The surface covered here is a helical stretch of the target, where leucine, methionine, alanine and tyrosine sit among polar residues, along with a neighbouring proline-valine loop and several glutamates and arginines. The target is a 4Fe-4S Wbl-type domain-containing protein from Acrocarpospora, and the binder is a 120-residue nanobody (VHH).

Target sequence: MTLLQLPRTIAPPNTLSDLNELRLTVMAYGTCRGTTNPDAWFPDEPDWEDDSQEATEARGTHKQTARMLCGGCPVRAECLEAALAEEQLLPRSAIHGIRGARSAWERLKLRRSRQRSATRQTRKAA

Starting nanobody: QVQLQESGGGLVQAGGSLRLSCAASGSLSNVFGMGWYRQAPGKQRELVAAITRVGRLIYANSVKGRFTISRDNAANTVYLQMNSLKPEDTAVYYCNVRVLLPNGNFYDYWGQGTQVTVSS

Modelled complex:
Amino acid sequence: MTLLQLPRTIAPPNTLSDLNELRLTVMAYGTCRGTTNPDAWFPDEPDWEDDSQEATEARGTHKQTARMLCGGCPVRAECLEAALAEEQLLPRSAIHGIRGARSAWERLKLRRSRQRSATRQTRKAA
Amino acid sequence: QVQLQESGGGLVQAGGSLRLSCAASGSLSNVFGMGWYRQAPGKQRELVAAITRVGRLIYANSVKGRFTISRDNAANTVYLQMNSLKPEDTAVYYCNVRVLLPNGNFYDYWGQGTQVTVSS
């Protein structure tokens, strides 16, 4: 069993004030605070349209790197939710780096999955 | 400008419990978080648990489910209840108060440390 099998989750922030408190919590208690190798959090991302074997392998490597760098971080859930909230309206090309034990590719997939679930909830309530 | 007084360490058998206390005094209006770090010989100081100004609880993965942090705001005191202790919990435990400075940086105040030793 790995730490990544049962990740802690928290609710998305509802207000700008909630988001700011999450950001401050991550800045205060994140394990990447004080790293001597900040570039490790910013692997080169394949183009989104790139379906090559090389792009697929790079995305797998970035997923593994995210788990290695952030798997032990006590605020990884807060970091992920802050990232998703900050990135909600950004174009794909502006989404970078490892945040909350997730690669940029993974966070974009999570965003898309949540948008699809929100659309299904709206249809059921109507 | 913050003074910290720790208590509650000691020697305990594996599976046992201890409760650490830390009373804070001085200039407390800028406190962002209070909590506990630990340092074993030859290792870096690591976060154990913290409670933020809005009540958010932060735990290291290695202590989740075994340790509980709490705060008495009237007494400016933070507690760490440590249950199901393991030999790998052996360390010096330091109370921490983290303040948010006007420039946006954090500053840490530390207690003197209290030894916790868990025998197998």

Numbering runs sequentially along each chain, so nanobody positions don't follow an antibody numbering scheme. Every structure and binding outcome below is a computed prediction, and nothing has been measured in an assay. Each variant is built on the best design so far, which I'll call the baseline.

## Variant 1: N105D

N105 is in the nanobody's CDR3. The starting design can't be placed on the target with confidence, so there are no contacts to report for the asparagine. The verdict on N105D is improved predicted binding, and it becomes the baseline.

D105 makes no consistent contact with the target. The added negative charge might influence the loop's shape or suit an arginine-rich partner, but the contacts don't explain the gain.

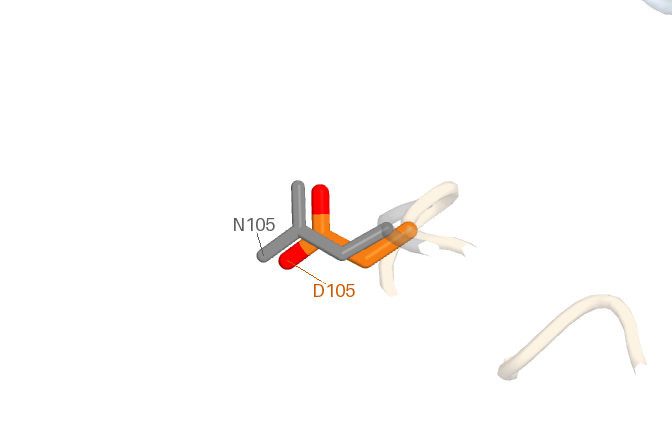
Close-up of N105D, with the old side chain in gray and the new one in orange; target residues, blue when shown, are too distant to appear. Only one of the repeated predictions is pictured each time, with dashes for its possible hydrogen bonds; some don't hold up in repeat predictions, and the text doesn't count them.

## Variant 2: F32L/R56Y

F32 in CDR1 lies against target E21, L24, T25, A28 and Y29, while R56 in CDR2 rests against target E78 and forms a salt bridge with it. Relative to the baseline, F32L/R56Y makes the predicted interaction weaker, so it is dropped.

L32 reaches only L24. Y56 leaves E78 for target L22 and T25, and nanobody K64 ends up near the like-charged target R76. Reduced coverage of the helix and the lost salt bridge are both plausible costs, but this variant can't separate them.

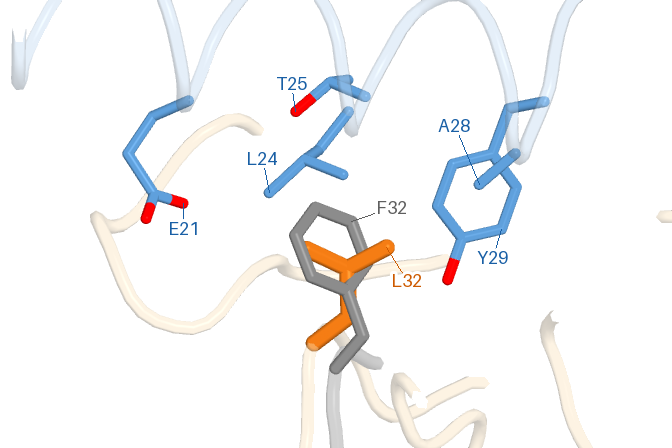
F32L shown with target E21, L24, T25, A28 and Y29.

## Variant 3: L28I

L28 in CDR1 has no regular partner on the target. When L28I is introduced into the baseline, modelled binding is left essentially unchanged, and the leucine stays. The isoleucine finds no partner either, so moving the side chain's branch point probably matters little to the interface.

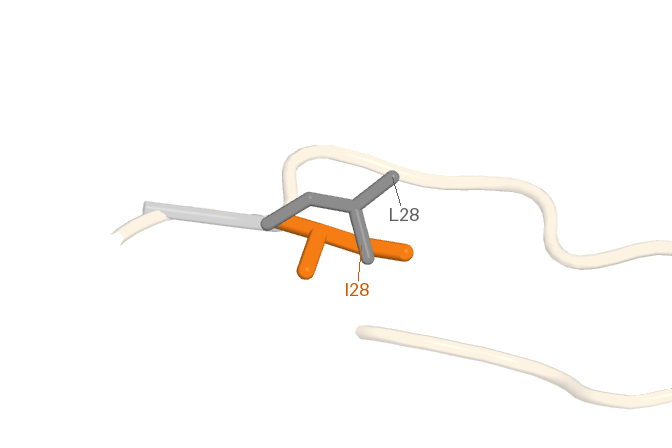
L28I, with no target residue near enough to draw.

## Variant 4: F32S

Let's talk about F32S, which puts a small hydroxyl side chain where the CDR1 ring meets the target helix from E21 to Y29. It hurts predicted binding badly and is discarded.

The nanobody no longer has a reliable placement. Since this is a single mutation, the loss belongs to position 32. Serine presumably lacks the reach and nonpolar surface to cover that face of the helix.

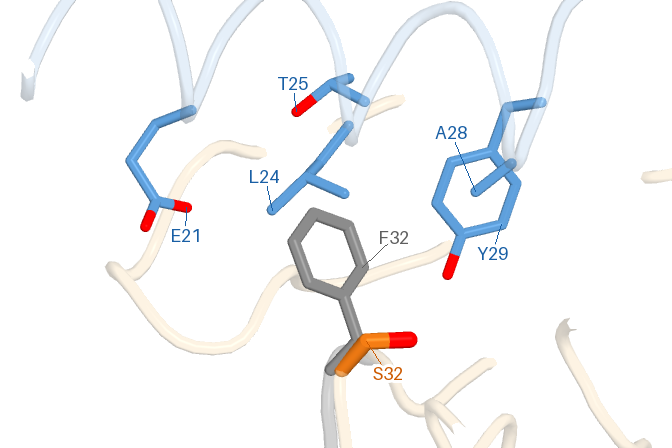
F32S beside target E21, L24, T25, A28 and Y29.

## Variant 5: R56Y/I58V

Both positions are in CDR2, where R56 pairs with target E78 and I58 nestles against target Y29, P74 and V75. The verdict on R56Y/I58V is sharply reduced binding in the prediction, and neither mutation is kept.

No dependable binding geometry emerges. Tyrosine removes the positive charge, and valine is a carbon shorter at a spot that links the target's helix and loop. Either change, or the two together, could be responsible.

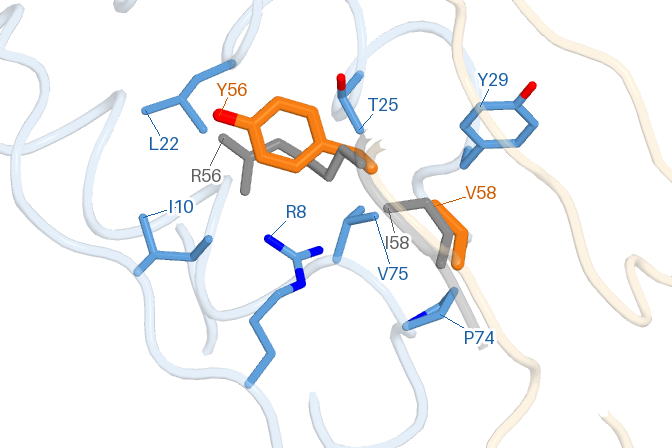
R56Y and I58V with target R8, I10, L22, T25, Y29, P74 and V75.

## Variant 6: V54I

V54 in CDR2 leans on target E21. Relative to the baseline, V54I makes the computed interaction neither stronger nor weaker, so valine is retained. I54 touches the same glutamate and nothing new, which suggests the extra carbon has no useful hydrophobic surface to cover.

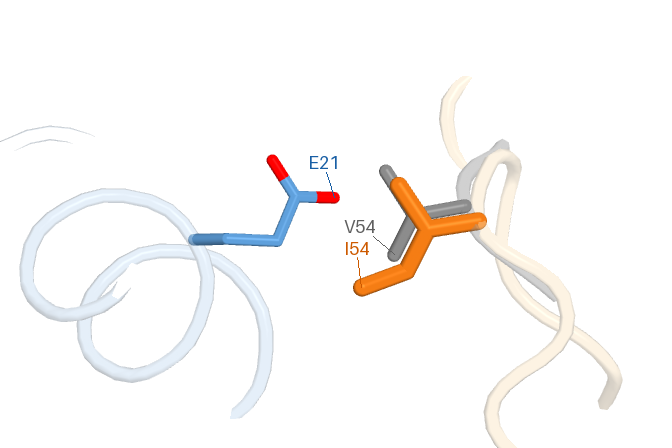
V54I next to target E21.

## Variant 7: L100R

L100 in CDR3 makes a leucine-to-leucine contact with target L24. When L100R is introduced, predicted binding is weakened, and the baseline stands.

R100 still lies against L24. The likely problem is that a charged group, which prefers to stay hydrated, now sits beside a nonpolar side chain. A contact can survive while its chemistry gets worse.

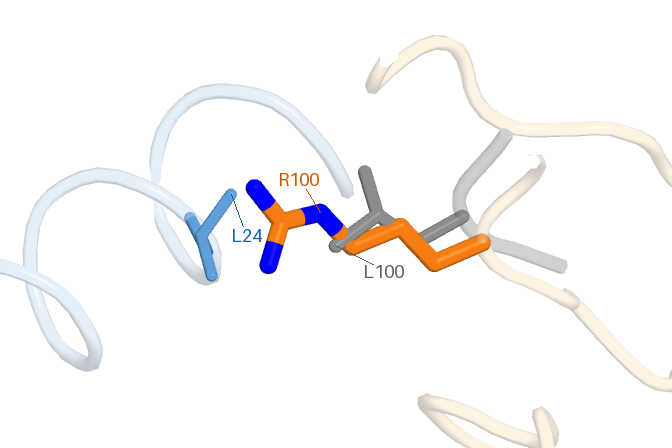
L100R next to target L24.

## Variant 8: S29F/D105N

Neither S29 in CDR1 nor D105 in CDR3 holds a lasting contact with the target, and D105N restores the starting residue. Relative to the baseline, the pair greatly weakens the modelled association and is rejected.

As with the starting design, the nanobody's position on the target is uncertain. That fits the benefit of aspartate in variant 1, although the bulky new F29 may contribute too.

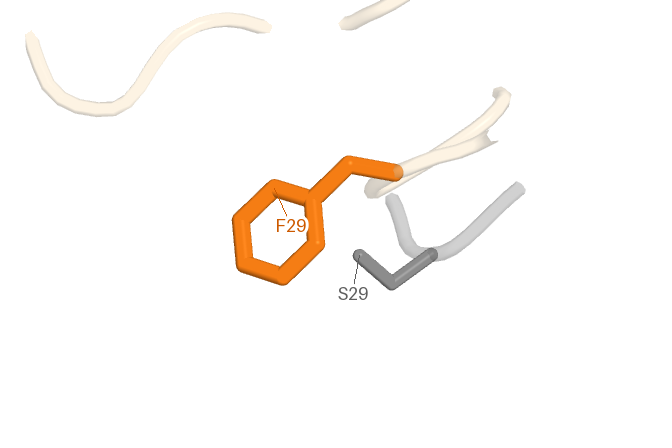
S29F, with no target residue within drawing distance.

## Variant 9: A50V

Next is A50V, which enlarges a small CDR2 residue touching target Y29. It doesn't appreciably change predicted binding, so alanine stays.

V50 keeps the Y29 contact, and nanobody R98 now meets that tyrosine as well. There seems to be room for a little more bulk, though the added packing brings no clear benefit.

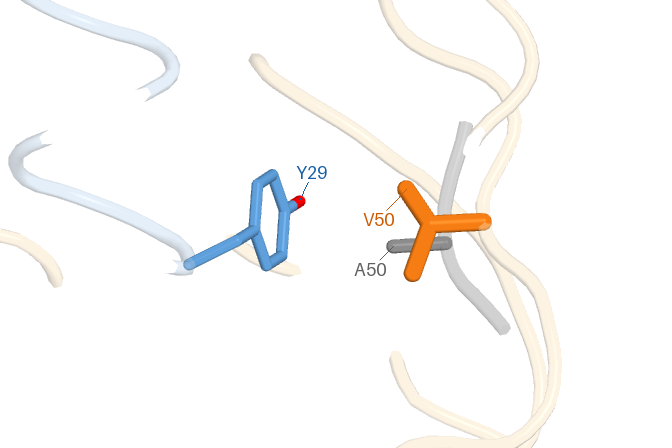
A50V beside target Y29.

## Variant 10: G33P

G33 follows F32 in CDR1 and only grazes target Y29. The verdict on G33P is a large drop in predicted binding, and glycine is kept.

The complex is too uncertain to read new contacts from. Proline restricts the backbone, removes its amide hydrogen and adds a ring where there was no side chain. It may therefore crowd Y29 or distort the loop that presents F32.

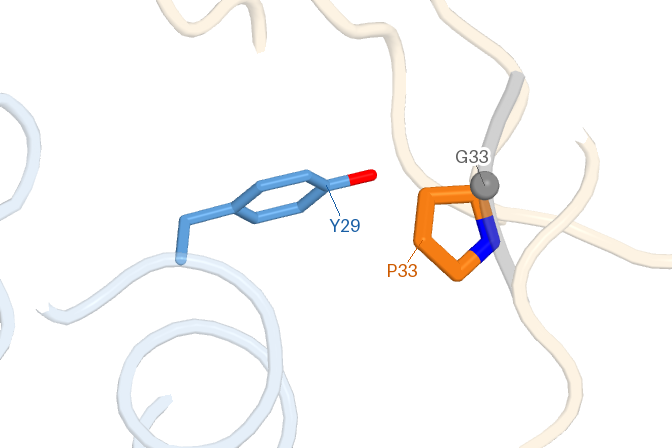
G33P shown with target Y29.

## Variant 11: F32L/I58E

F32 spans the target helix, and I58 sits against target Y29, P74 and V75. Relative to the baseline, F32L/I58E makes the expected interaction much weaker, so it is set aside.

This variant has no convincing docked arrangement. Placing a carboxylate against a largely nonpolar patch is probably costly, and leucine covered less of the helix in variant 2. Neither mutation is isolated here, so their shares are unknown.

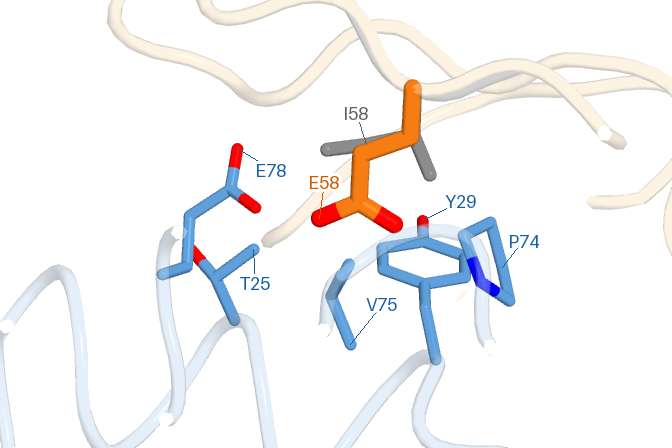
I58E, overlaid on the earlier design's pose, with target T25, Y29, P74, V75 and E78.

## Variant 12: Y59F/F106N

Y59 in CDR2 just brushes target P74, whereas F106 in CDR3 lies across target L24, M27 and A28. When Y59F/F106N is introduced, computed binding is weakened, and both original residues stay.

F59 brushes P74 as before. N106 gives up the ring's packing and hydrogen-bonds to the backbone of A28. Elsewhere, nanobody R98 gains contact with target Y29 and is no longer close to target R33, nanobody L100 reaches A28, and the backbone of nanobody G104 hydrogen-bonds to R33. My reading is that these gains don't repay the lost aromatic packing, though an effect of Y59F can't be excluded.

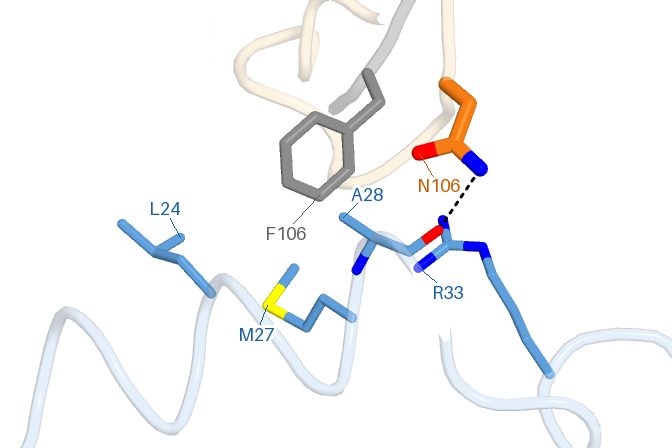
F106N with target L24, M27, A28 and R33.

## Variant 13: R56K

R56K keeps the positive charge at the CDR2 position that forms a salt bridge with target E78. Relative to the baseline, it weakens the predicted association and is not carried forward.

K56 still touches E78 but makes no salt bridge, and nanobody K64 comes close to target R76. Charge alone appears insufficient, perhaps because lysine's amine doesn't reproduce the hydrogen-bonding geometry of arginine.

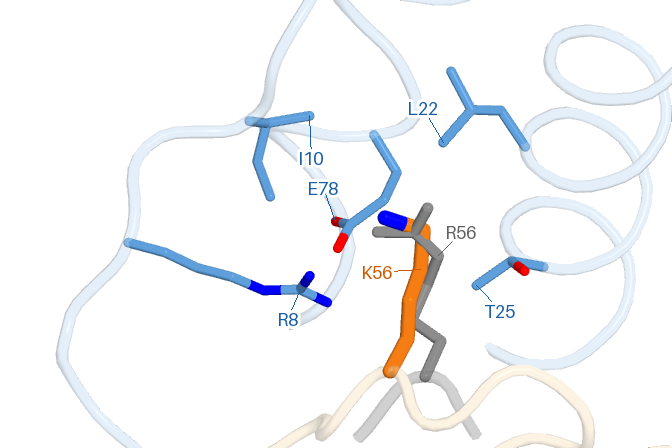
R56K among target R8, I10, L22, T25 and E78.

## Variant 14: L57I/P102S

Let's talk about L57I/P102S, which changes a CDR2 residue and a CDR3 residue, neither in persistent contact with the target. It helps predicted binding a great deal, and the baseline becomes L57I/P102S/N105D.

I57 and S102 don't engage the target consistently either, so direct contacts offer no explanation. A beta-branched residue might steady the strand between R56 and I58, or removing proline might let CDR3 settle more comfortably. Neither mutation can be credited on its own.

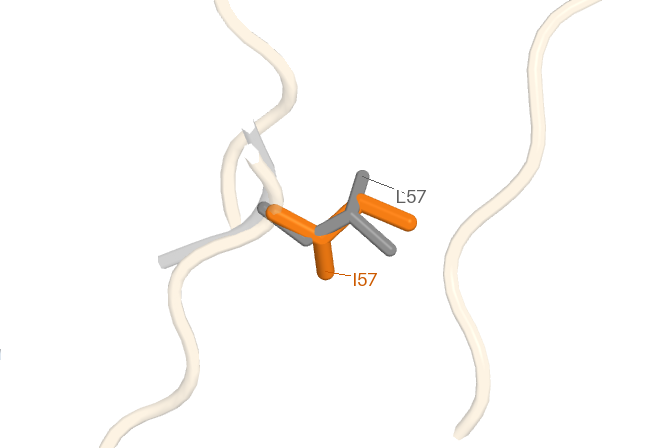
L57I, with no target residue close enough to show.

## Variant 15: F32M/R56T

In the new baseline, F32 covers target L24, T25, A28 and Y29, and R56 keeps its salt bridge to target E78. The verdict on F32M/R56T is greatly reduced modelled binding, so the baseline holds.

M32 touches only L24, while T56 contacts E78 and hydrogen-bonds to it. Nanobody T52 picks up T25 and Y29, and nanobody V54 picks up T25. Meanwhile, framework residue L47 loses target Y29 and P74, and I58 loses target V75. This looks like a shift away from the target's loop together with poorer coverage at position 32, and either mutation could contribute.

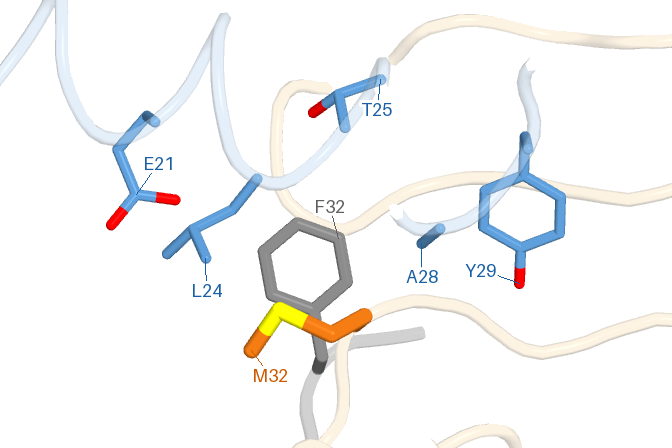
F32M with target E21, L24, T25, A28 and Y29.

## Variant 16: R98K

R98 in CDR3 sits against target A28 and hydrogen-bonds to its backbone, but it also lies near the positive target R33. Relative to the baseline, R98K makes the predicted interaction neither stronger nor weaker, and arginine stays.

K98 preserves those A28 interactions, adds contact with target Y29 and avoids the close approach to R33. The backbone hydrogen bond may be the main job here, and either side chain can do it.

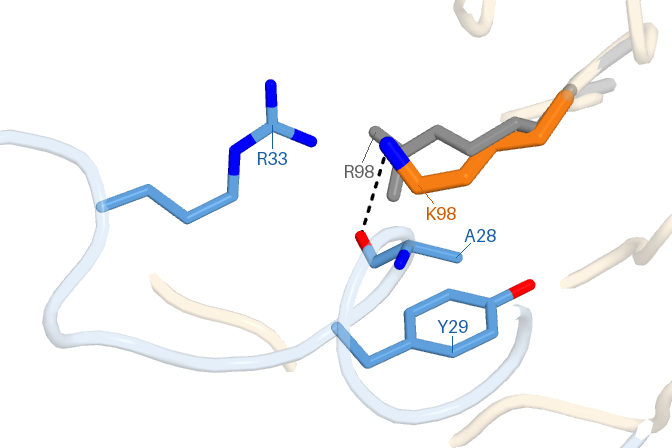
R98K with target A28, Y29 and R33.

## Variant 17: R56H

This mutation puts a shorter, mostly neutral side chain in place of the CDR2 arginine paired with target E78. When R56H is introduced, computed binding is left essentially unchanged, so R56 remains.

H56 rests against E78 and hydrogen-bonds to it, so a salt bridge is apparently not essential. A well-aimed polar bond may be enough, which lysine didn't supply on the earlier baseline. Threonine also makes one in variant 15, but that result is confounded by F32M.

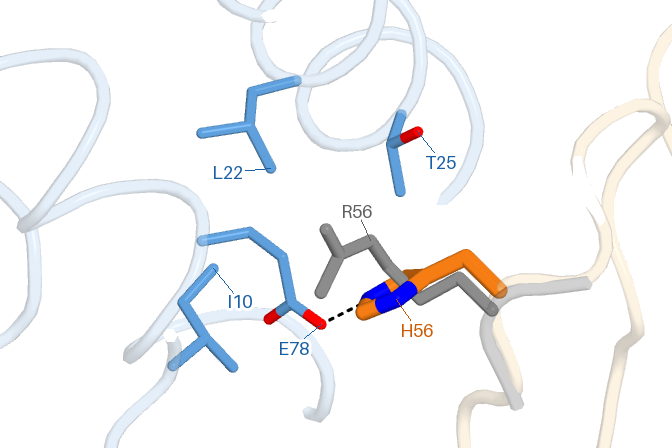
R56H with target I10, L22, T25 and E78.

## Variant 18: F32N/R56Q

Here amides replace both the CDR1 ring lying on target L24, T25, A28 and Y29 and the CDR2 arginine paired with target E78. Relative to the baseline, F32N/R56Q severely weakens the predicted association and is dropped.

No trustworthy pose remains to inspect. The result resembles F32S, consistent with a small polar residue being a poor substitute for the ring, although R56Q may add to the loss.

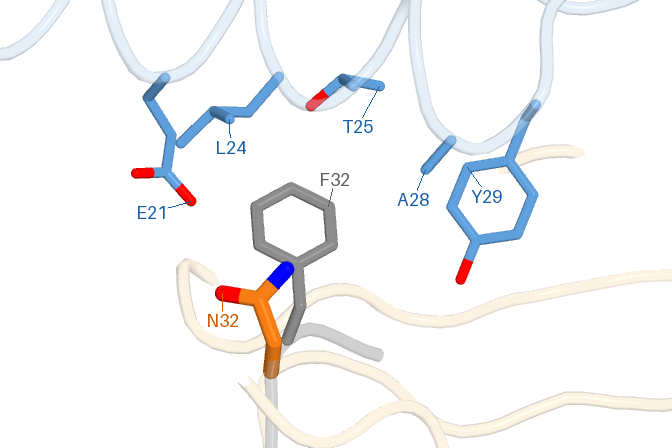
F32N, overlaid on the earlier design's pose, with target E21, L24, T25, A28 and Y29.

## The resulting design and the target's preferences

The best design overall is variant 14, which carries L57I/P102S/N105D. Its predicted binding is far better than that of the starting nanobody, and the modelled interface is moderately confident.

Final nanobody: QVQLQESGGGLVQAGGSLRLSCAASGSLSNVFGMGWYRQAPGKQRELVAAITRVGRIIYANSVKGRFTISRDNAANTVYLQMNSLKPEDTAVYYCNVRVLLSNGDFYDYWGQGTQVTVSS

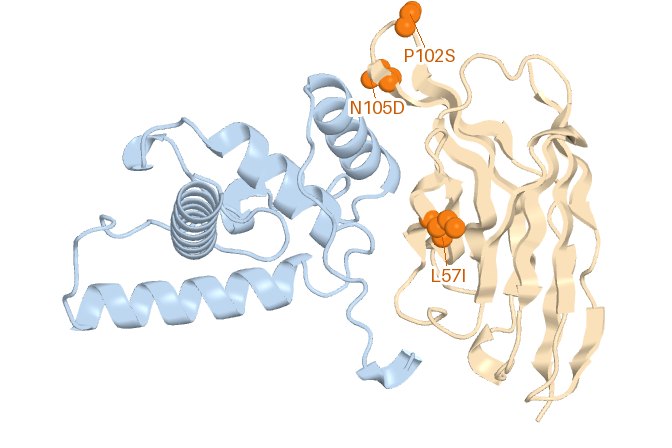
The whole final complex, with the target in pale blue, the nanobody in pale orange and the side chains that differ from the start as orange spheres.

The predictions favor broad nonpolar coverage of the target helix from L24 to Y29. On the nanobody, that means phenylalanine at 32, probably phenylalanine at 106, and a hydrophobic residue such as leucine at 100. L47 and I58 extend the coverage from target Y29 onto the P74/V75 loop. Near that tyrosine, position 50 accepts alanine or valine, and glycine is much preferred to proline at 33.

Around this core, the models favor well-placed polar partners. Nanobody R53 forms a salt bridge with target E21, though no variant tests it, and valine or isoleucine at 54 touches the same glutamate. Arginine or histidine at 56 bonds to target E78, and arginine or lysine at 98 bonds to the backbone of target A28. I57, S102 and D105 are worth keeping even without steady target contacts, since the predicted gains come with them.

The mutations to avoid on direct computed evidence are F32S, G33P, R56K and L100R. Other replacements of F32, a shorter or charged residue at 58, and loss of the ring at 106 also look unfavorable, though they appear only alongside other mutations.